Designing a minibinder against a phage head morphogenesis protein

The binder covers a surface made of an exposed strand, the end of a helix and several nearby loops on its target, a phage head morphogenesis domain-containing protein from Pseudomonadota. The binder itself has 77 residues, forming three helices and a short closing strand.

Target sequence: MLSTVKFNSAKVTNAVKADLRANIDKLPEFDGSHFELIYDSALASIQAGRKLSILYQAIIKLAVPSMTKIRAGEIAEFLNNQATAIMEQEQQLALGITHAFWCYSSAPCMAHPKNPSEEEIKQDKAHKAADGKRYEVATGMYLDNSWTLPGRGWGCKCYSRSVIPGLA

Starting binder: GKNYSKYYKEEERREREMEKFLKENPVEGTYEENLKRHAKLIKKVKARKGIPPSKEEVLELKRLHEKLLGPHGFEIQ

Predicted structure:
Amino acid sequence: MLSTVKFNSAKVTNAVKADLRANIDKLPEFDGSHFELIYDSALASIQAGRKLSILYQAIIKLAVPSMTKIRAGEIAEFLNNQATAIMEQEQQLALGITHAFWCYSSAPCMAHPKNPSEEEIKQDKAHKAADGKRYEVATGMYLDNSWTLPGRGWGCKCYSRSVIPGLA
Amino acid sequence: GKNYSKYYKEEERREREMEKFLKENPVEGTYEENLKRHAKLIKKVKARKGIPPSKEEVLELKRLHEKLLGPHGFEIQ
């Protein structure tokens, strides 16, 4: 079970909502009839502090053809983590936090660590090399040919640690 | 592997430690009040560049940061 951090509805900005809608729209498994249910369930997961079971169960109950339990779990993780990375960025900026450290977690940034694609291997290598590097919160870090944030990207498990200036 | 990996166990540990800490050091007030408190404290700490924040200020930063941003923490530099 991940994160008990609770976000009130005032923290879920229009930018976060637009990003979430765009990410759902990229997924080939869902059509227009699924969209609002998945969106509402993803919001509920985010607002409950990254409660992936909420979103996972919603995906399973749609009974989408060809949807596996593994794929549903990967989608739930992706949608939740993408949104929460932007929420954290916005929260950091609102608090006056302008810099953070990129932190590589104890797990590889891969959706399929036992049989990773070349793209997943490249992502993981770039994110691992970024560990401990300082970045501007507003901009993110240029990794693997794009500007990104910890937790963004398919299977990314990196996180952010805020920098509070006090010694320099 | 992909079963309950080291990553999920470590995230659960951080969550439990944060919950215990916030139970022992509760943060009262609205989100907006706490946002203002945190921003004011950061401004105060910045204004004394080169002087480390006191133990009490670090504790207050931790209380507010964990309440507002979660268990991944911060570094003072």
């Amino acid at each position: 079970m991940l994160s008990t951090v609770k976000f009130n509805s005032a923290k879920v900005t229009n930018a976060v909502k637009a990003d979430l809608r765009a990410n759902i729209d990229k997924l080939p498994e869902f059509d227009g009839s699924h969209f609002e249910l998945i969106y509402d369930s993803a919001l509920a997961s985010i607002q409950a502090g990254r409660k992936l079971s909420i979103l996972y169960q919603a995906i399973i109950k749609l009974a989408v053809p060809s949807m596996t339990k593994i794929r549903a779990g990967e989608i739930a993780e992706f949608l939740n983590n993408q949104a929460t990375a932007i929420m954290e960025q916005e929260q950091q900026l609102a608090l006056g936090i302008t810099h953070a450290f990129w932190c590589y977690s104890s797990a590889p940034c891969m959706a399929h660590p036992k049989n990773p694609s070349e793209e997943e291997i490249k992502q993981d290598k770039a994110h691992k090399a970024a560990d401990g590097k300082r970045y501007e919160v507003a901009t993110g870090m240029y990794l693997d040919n794009s500007w990104t944030l910890p937790g963004r990207g398919w299977g990314c498990k990196c996180y952010s640690r805020s920098v509070i200036p006090g010694l320099a | 592997g992909k079963n309950y990996s080291k990553y999920y166990k470590e995230e659960e540990r951080r969550e439990r430690e944060m919950e215990k800490f916030l139970k022992e050091n509760p943060v009262e007030g609205t989100y907006e009040e706490n946002l203002k408190r945190h921003a004011k404290l950061i401004k105060k700490v910045k204004a004394r560049k080169g002087i480390p924040p006191s133990k009490e200020e670090v504790l207050e930063l931790k209380r507010l940061h964990e309440k507002l941003l979660g268990p991944h923490g911060f570094e003072i530099q």

All structures and binding changes here are computed, with none measured in a laboratory. Each round mutates the baseline, the best binder so far, and is judged against it.

Round 1. What does R14V, in the binder's first helix, do? Prediction: computed binding goes down. Arg14 hydrogen-bonds to target Tyr159 and lies against it, whereas valine makes no lasting contact, probably because it is too short. Binder Lys6 also leaves target Ser106. The baseline keeps arginine.

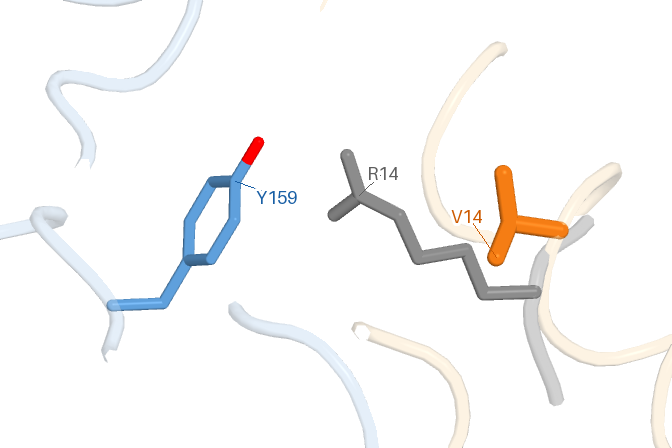
R14V beside target Tyr159, with the old side chain gray, the new one orange and target residues blue. Each close-up shows one of several predicted models, with close polar atoms joined by dashes; the text goes by what most predictions agree on, which may be fewer bonds.

Round 2. How does Y31K, in the second helix, fare? Prediction: the mutant is less likely to bind, by the model. Tyr31 rests on target Lys11 and hydrogen-bonds to target Gln91. Lysine only grazes the target's Asn8 and Gln91, suggesting that a flexible, charged chain substitutes poorly for the ring. Tyrosine stays.

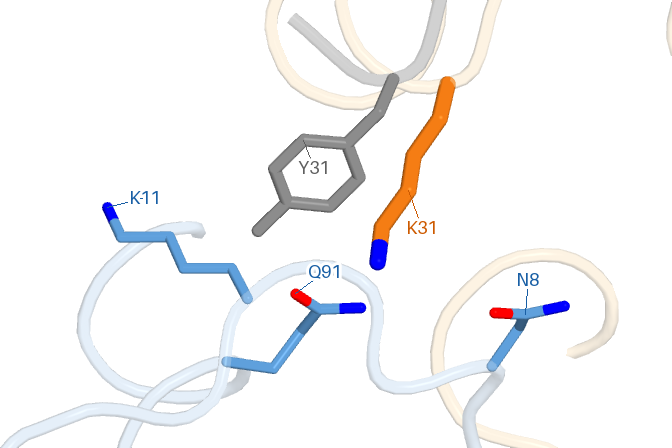
Y31K with target Asn8, Lys11 and Gln91.

Round 3. What about E19K/P53E/L61N/H65Y, spanning the first helix, a loop and the third helix? Prediction: computed binding goes down sharply, and the set is dropped. In the baseline, Glu19 touches target Thr4, Leu61 covers target Ile164, and His65 hydrogen-bonds to target Ser162. Polar asparagine may suit isoleucine poorly, but the mutant cannot be placed reliably, and no single mutation can be blamed.

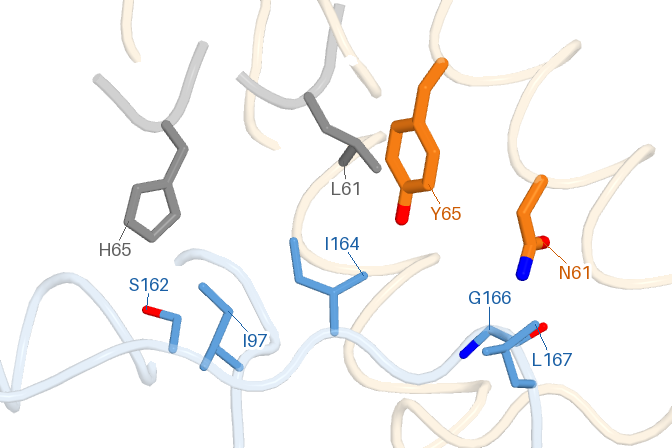
H65Y and L61N overlaid on the baseline's pose, near target Ile97, Ser162 and Ile164.

Round 4. What follows from K2R/E11D/E12V/E19Q, in the opening loop and first helix? Prediction: this set is expected to impair binding severely, and is discarded. Lys2 and Glu12 have no stable partners, Glu11 brushes target Arg50, and Glu19 meets target Thr4. These modest contacts do not explain why the model finds no convincing arrangement for the mutant.

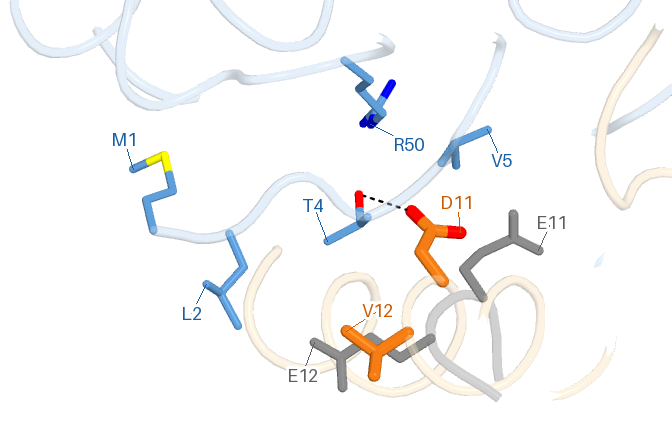
E11D and E12V with target Leu2, Thr4, Val5 and Arg50.

Round 5. Where does Y31R, in the second helix, take us? Prediction: modelled binding is reduced, so tyrosine remains. Arginine preserves the hydrogen bond to target Gln91 but loses the packing against target Lys11. Taken with Y31K, this suggests that the ring matters, or that positive charge is unwelcome near that lysine.

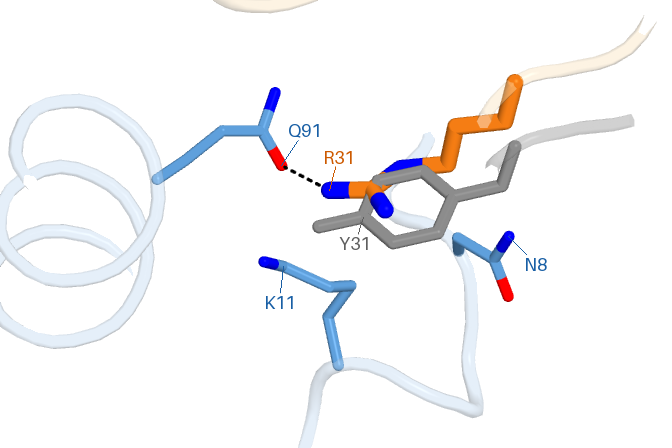
Y31R beside target Asn8, Lys11 and Gln91.

Round 6. What happens with Y31F/L69F/G70E/F74A, running from the second helix to the strand? Prediction: computed binding goes down, and the baseline stands. Phe31 lacks the hydroxyl that bonds to target Gln91, Phe69 spreads onto target Phe7 and Glu88, and Glu70 only skims the surface. Ala74 gives up phenylalanine's hold on target Ser162 and Ile164. The whole binder shifts, so the individual effects cannot be separated.

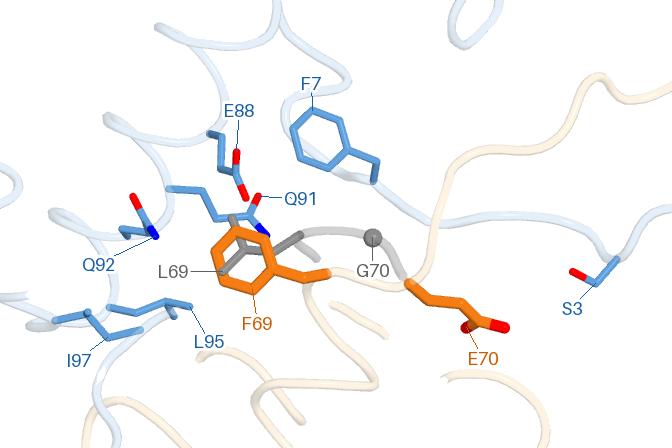
L69F and G70E with target Phe7, Glu88, Gln91, Gln92 and Leu95.

Round 7. How does the binder respond to L35N/K46N/G50R/H72K, in the second helix and loops? Prediction: it is far less likely to bind, by the model, and the set is dropped. The baseline's Leu35, Lys46 and His72 lie against target Leu95, Pro165 and Tyr159, respectively. Disturbing that packing may be the cause, though the mutant's placement is too uncertain to tell.

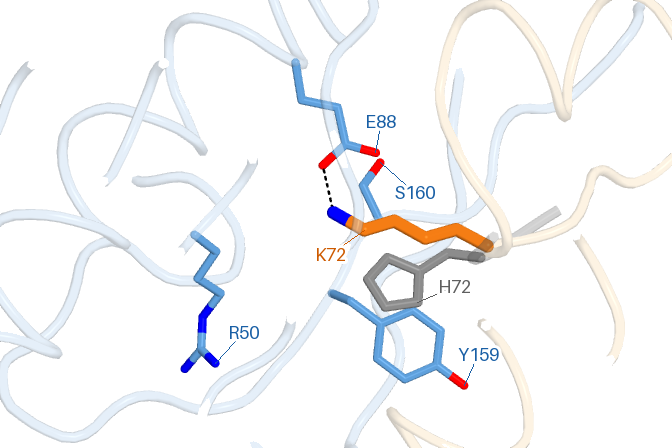
H72K among target Arg50, Glu88, Tyr159 and Ser160.

Round 8. What is the effect of Y7S, in the first helix? Prediction: modelled binding is reduced. Tyr7 lies across target Ser105, Ala107 and Lys157, which serine hardly reaches, and a backbone hydrogen bond with target Ser106 disappears. This patch seems to need a large side chain, and tyrosine is retained.

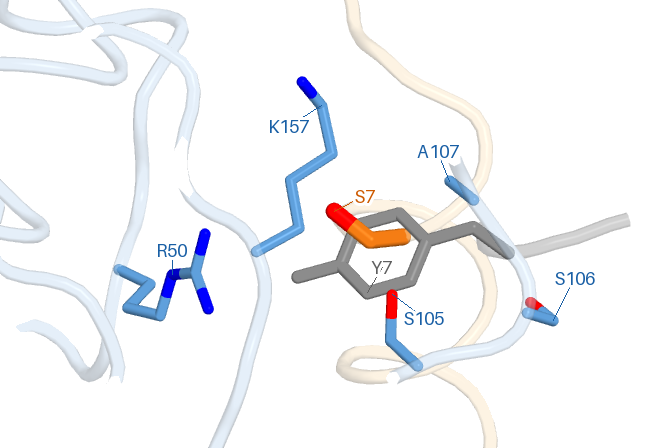
Y7S with target Ser105, Ser106, Ala107 and Lys157.

Round 9. And P52D/P53L/H65K/F74D, across a loop, the third helix and the strand? Prediction: computed binding goes down steeply, so the baseline holds. Pro52 normally meets target Leu167, His65 target Ser162, and Phe74 target Ser162 and Ile164. Charges are plausibly costly on this largely nonpolar patch, but there is no trustworthy mutant complex to inspect.

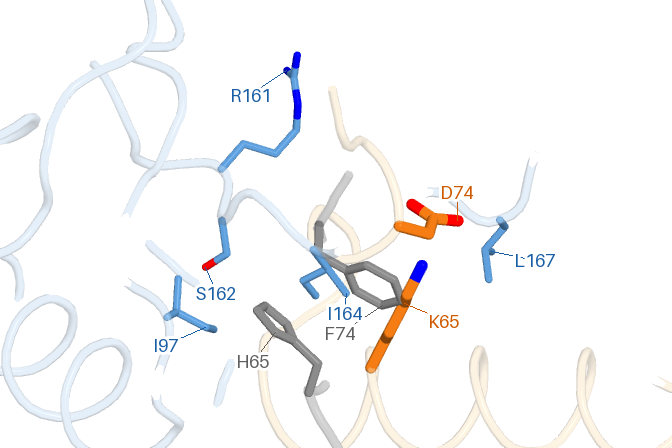
H65K and F74D near target Ser162, Ile164 and Leu167.

Round 10. What does Q77L do at the end of the strand? Prediction: computed binding goes up, and Leu77 enters the baseline. Glutamine's hydrogen bond to target Arg134 is lost, but leucine keeps touching target Phe101, adds target Val163 and still pairs with the target's backbone. Binder Ile42 also reaches target Ile164. Extra nonpolar contact is a likely reason.

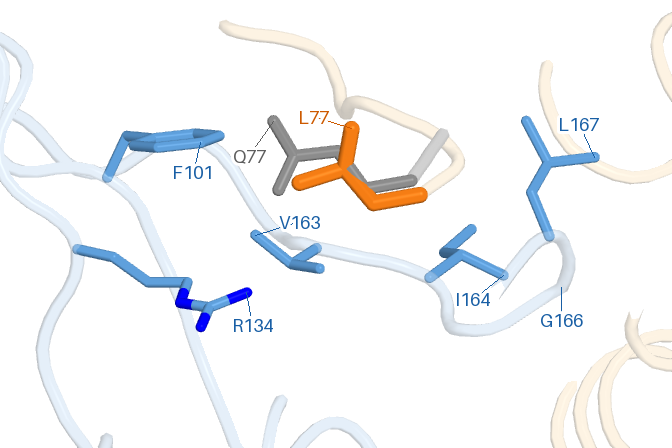
Q77L with target Phe101, Arg134 and Val163.

Round 11. How about I42L, in the second helix? Prediction: the swap is expected to impair binding, so isoleucine stays. Both side chains touch target Ile97 and Ile164, but leucine trades target Leu95 for Gly96. Isoleucine's branching may fit this hydrophobic patch more closely, although contacts gained elsewhere make the explanation uncertain.

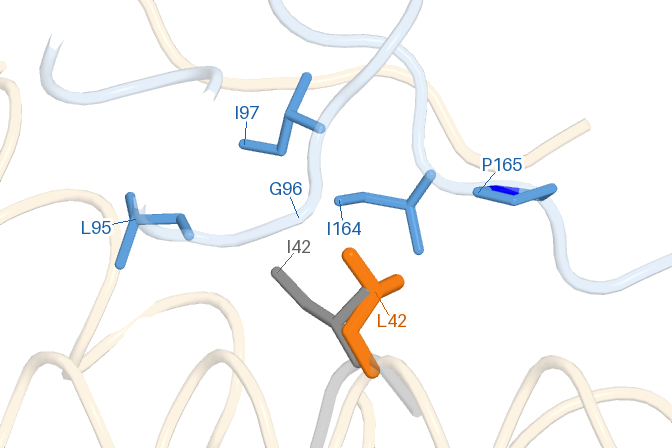
I42L among target Leu95, Gly96, Ile97 and Ile164.

Round 12. What comes of L69M, in the third helix? Prediction: modelled binding is reduced, and leucine remains. Methionine keeps leucine's contacts with target Gln91, Gln92 and Leu95 and adds target Glu88. The contacts alone do not account for the decline; holding a more flexible chain still may carry a cost.

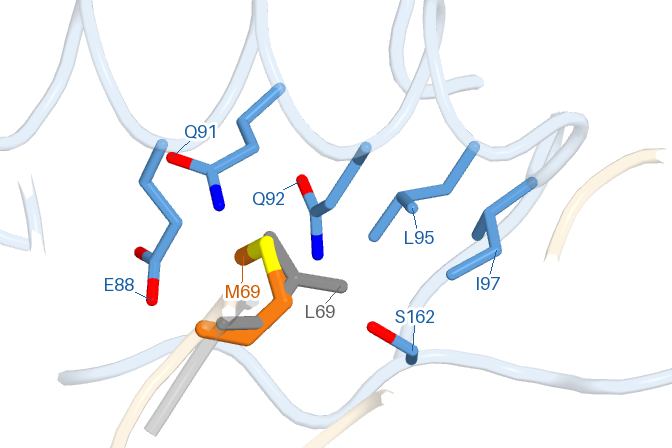
L69M with target Glu88, Gln91, Gln92 and Leu95.

Round 13. How does K67Y, in the same helix, fare? Prediction: the mutant is more likely to bind, by the model, and becomes the baseline. Lys67 has no regular partner, whereas tyrosine settles against target Lys6. The ring probably supplies new packing, and removing a positive charge near that lysine may also help.

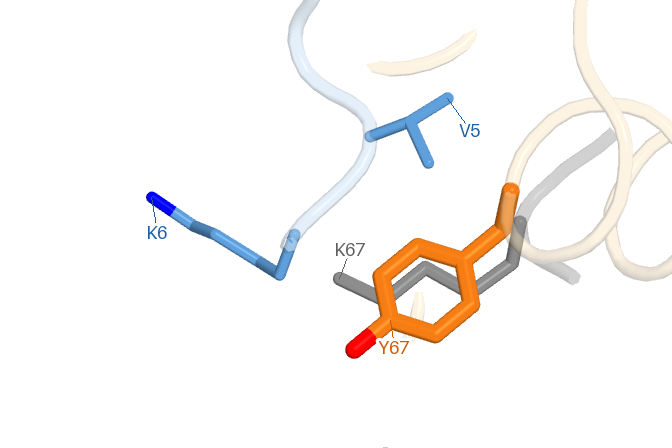
K67Y beside target Val5 and Lys6.

Round 14. What happens with H38Y, in the second helix? Prediction: computed binding is essentially unchanged, and the mutation is not kept. Tyrosine retains histidine's contact with target Leu95 and reaches target Ile164. However, binder His65 lets go of target Ser162, and binder Leu68 of target Leu95, so gains and losses may cancel.

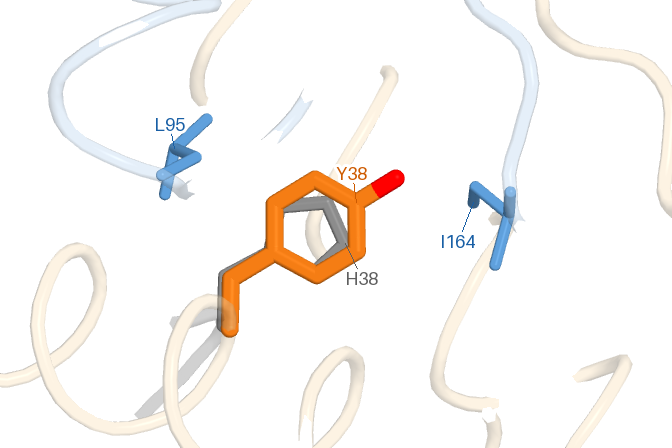
H38Y with target Leu95 and Ile164.

Round 15. What about L35F/H38L/K49P/L77D, in the second helix, the following loop and the strand? Prediction: modelled binding is improved, and all four join the baseline. Phe35 extends from target Leu95 onto Ala94, Leu38 stays on that same leucine, and Pro49, like the lysine it replaces, has no lasting partner. Asp77 exchanges packing on target Phe101 and Val163 for a salt bridge to target Arg134, keeping its backbone bonds. Binder Lys46 gains a hydrogen bond to the backbone of target Gly96. Both packing and charge pairing may contribute, but no mutation is tested alone.

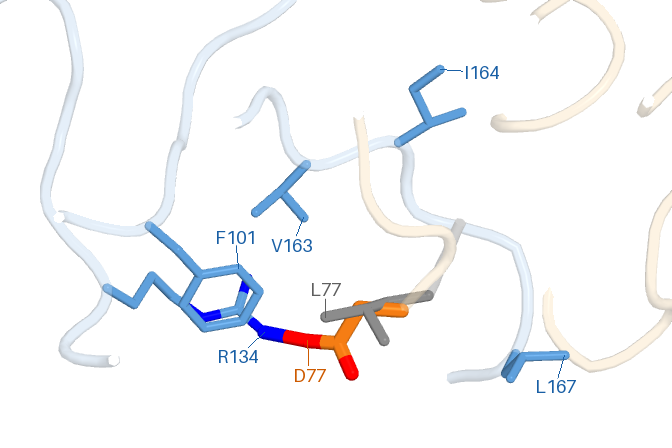
L77D with target Phe101, Arg134 and Val163.

Round 16. What does E75M do in the strand? Prediction: computed binding stays about level, and glutamate is kept. Methionine loses the salt bridge to target Arg161, yet still lies against that residue and target Phe101, with backbone bonds to target Ser162 and Ile164 intact. The charge appears dispensable.

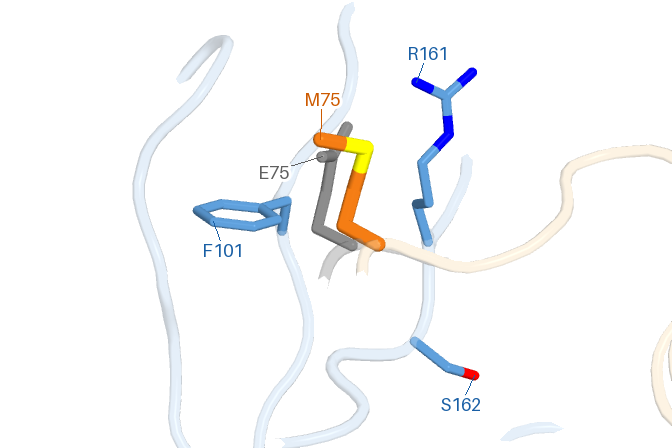
E75M beside target Phe101, Arg161 and Ser162.

Round 17. Where does E75Q, in the strand, take us? Prediction: modelled binding is roughly unchanged, so the baseline stands. Glutamine also gives up the salt bridge while preserving the packing and backbone bonds. Together, both substitutions suggest that these shared contacts matter more here than charge.

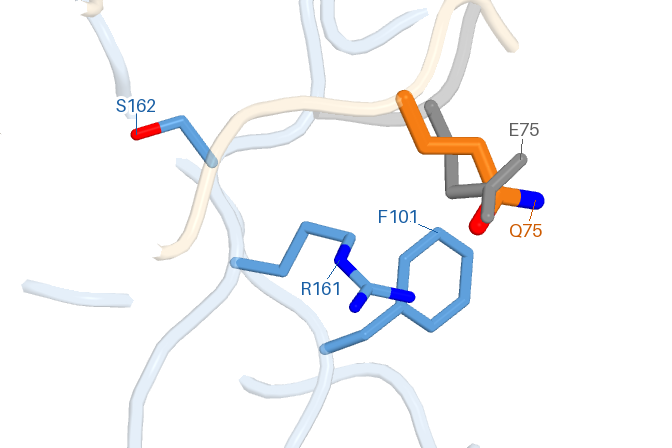
E75Q with target Phe101, Arg161 and Ser162.

The best design comes from round 15 and carries L35F/H38L/K49P/K67Y/Q77D relative to the start. Its predicted binding is greatly improved, and its interface is modelled with confidence.

Final binder: GKNYSKYYKEEERREREMEKFLKENPVEGTYEENFKRLAKLIKKVKARPGIPPSKEEVLELKRLHEYLLGPHGFEID

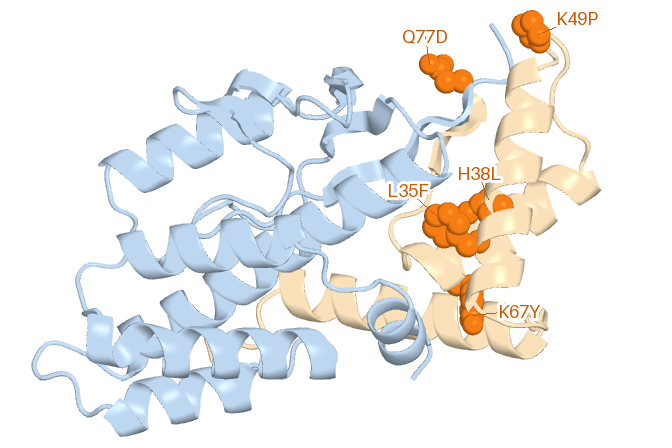
The final complex, with the target pale blue, the binder pale orange and side chains that differ from the start as orange spheres.

So what does this target want? The predictions favor a binder whose Gly73, Glu75 and Asp77 pair through their backbones with the target's stretch from Ser162 to Leu167. Binder position 75 accepts long side chains with or without a negative charge. Position 77 can use leucine against target Phe101 and Val163 or, in the combination tested, aspartate against target Arg134.

Beside that strand, the favored design covers target Leu95, Ile97 and Ile164 with nonpolar side chains: binder Phe35, Leu38, Ile42, Leu61, Leu69 and Phe74. Shape counts, since even conservative swaps at 42 and 69 lower predicted binding. Around this core, the model prefers tyrosines at binder positions 7, 31 and 67, the last resting on target Val5 in the final complex, and Arg14 reaching target Tyr159. The predictions argue against shrinking binder residue 7 or 14, placing a positive charge at 31, or making several packing residues polar or charged at once.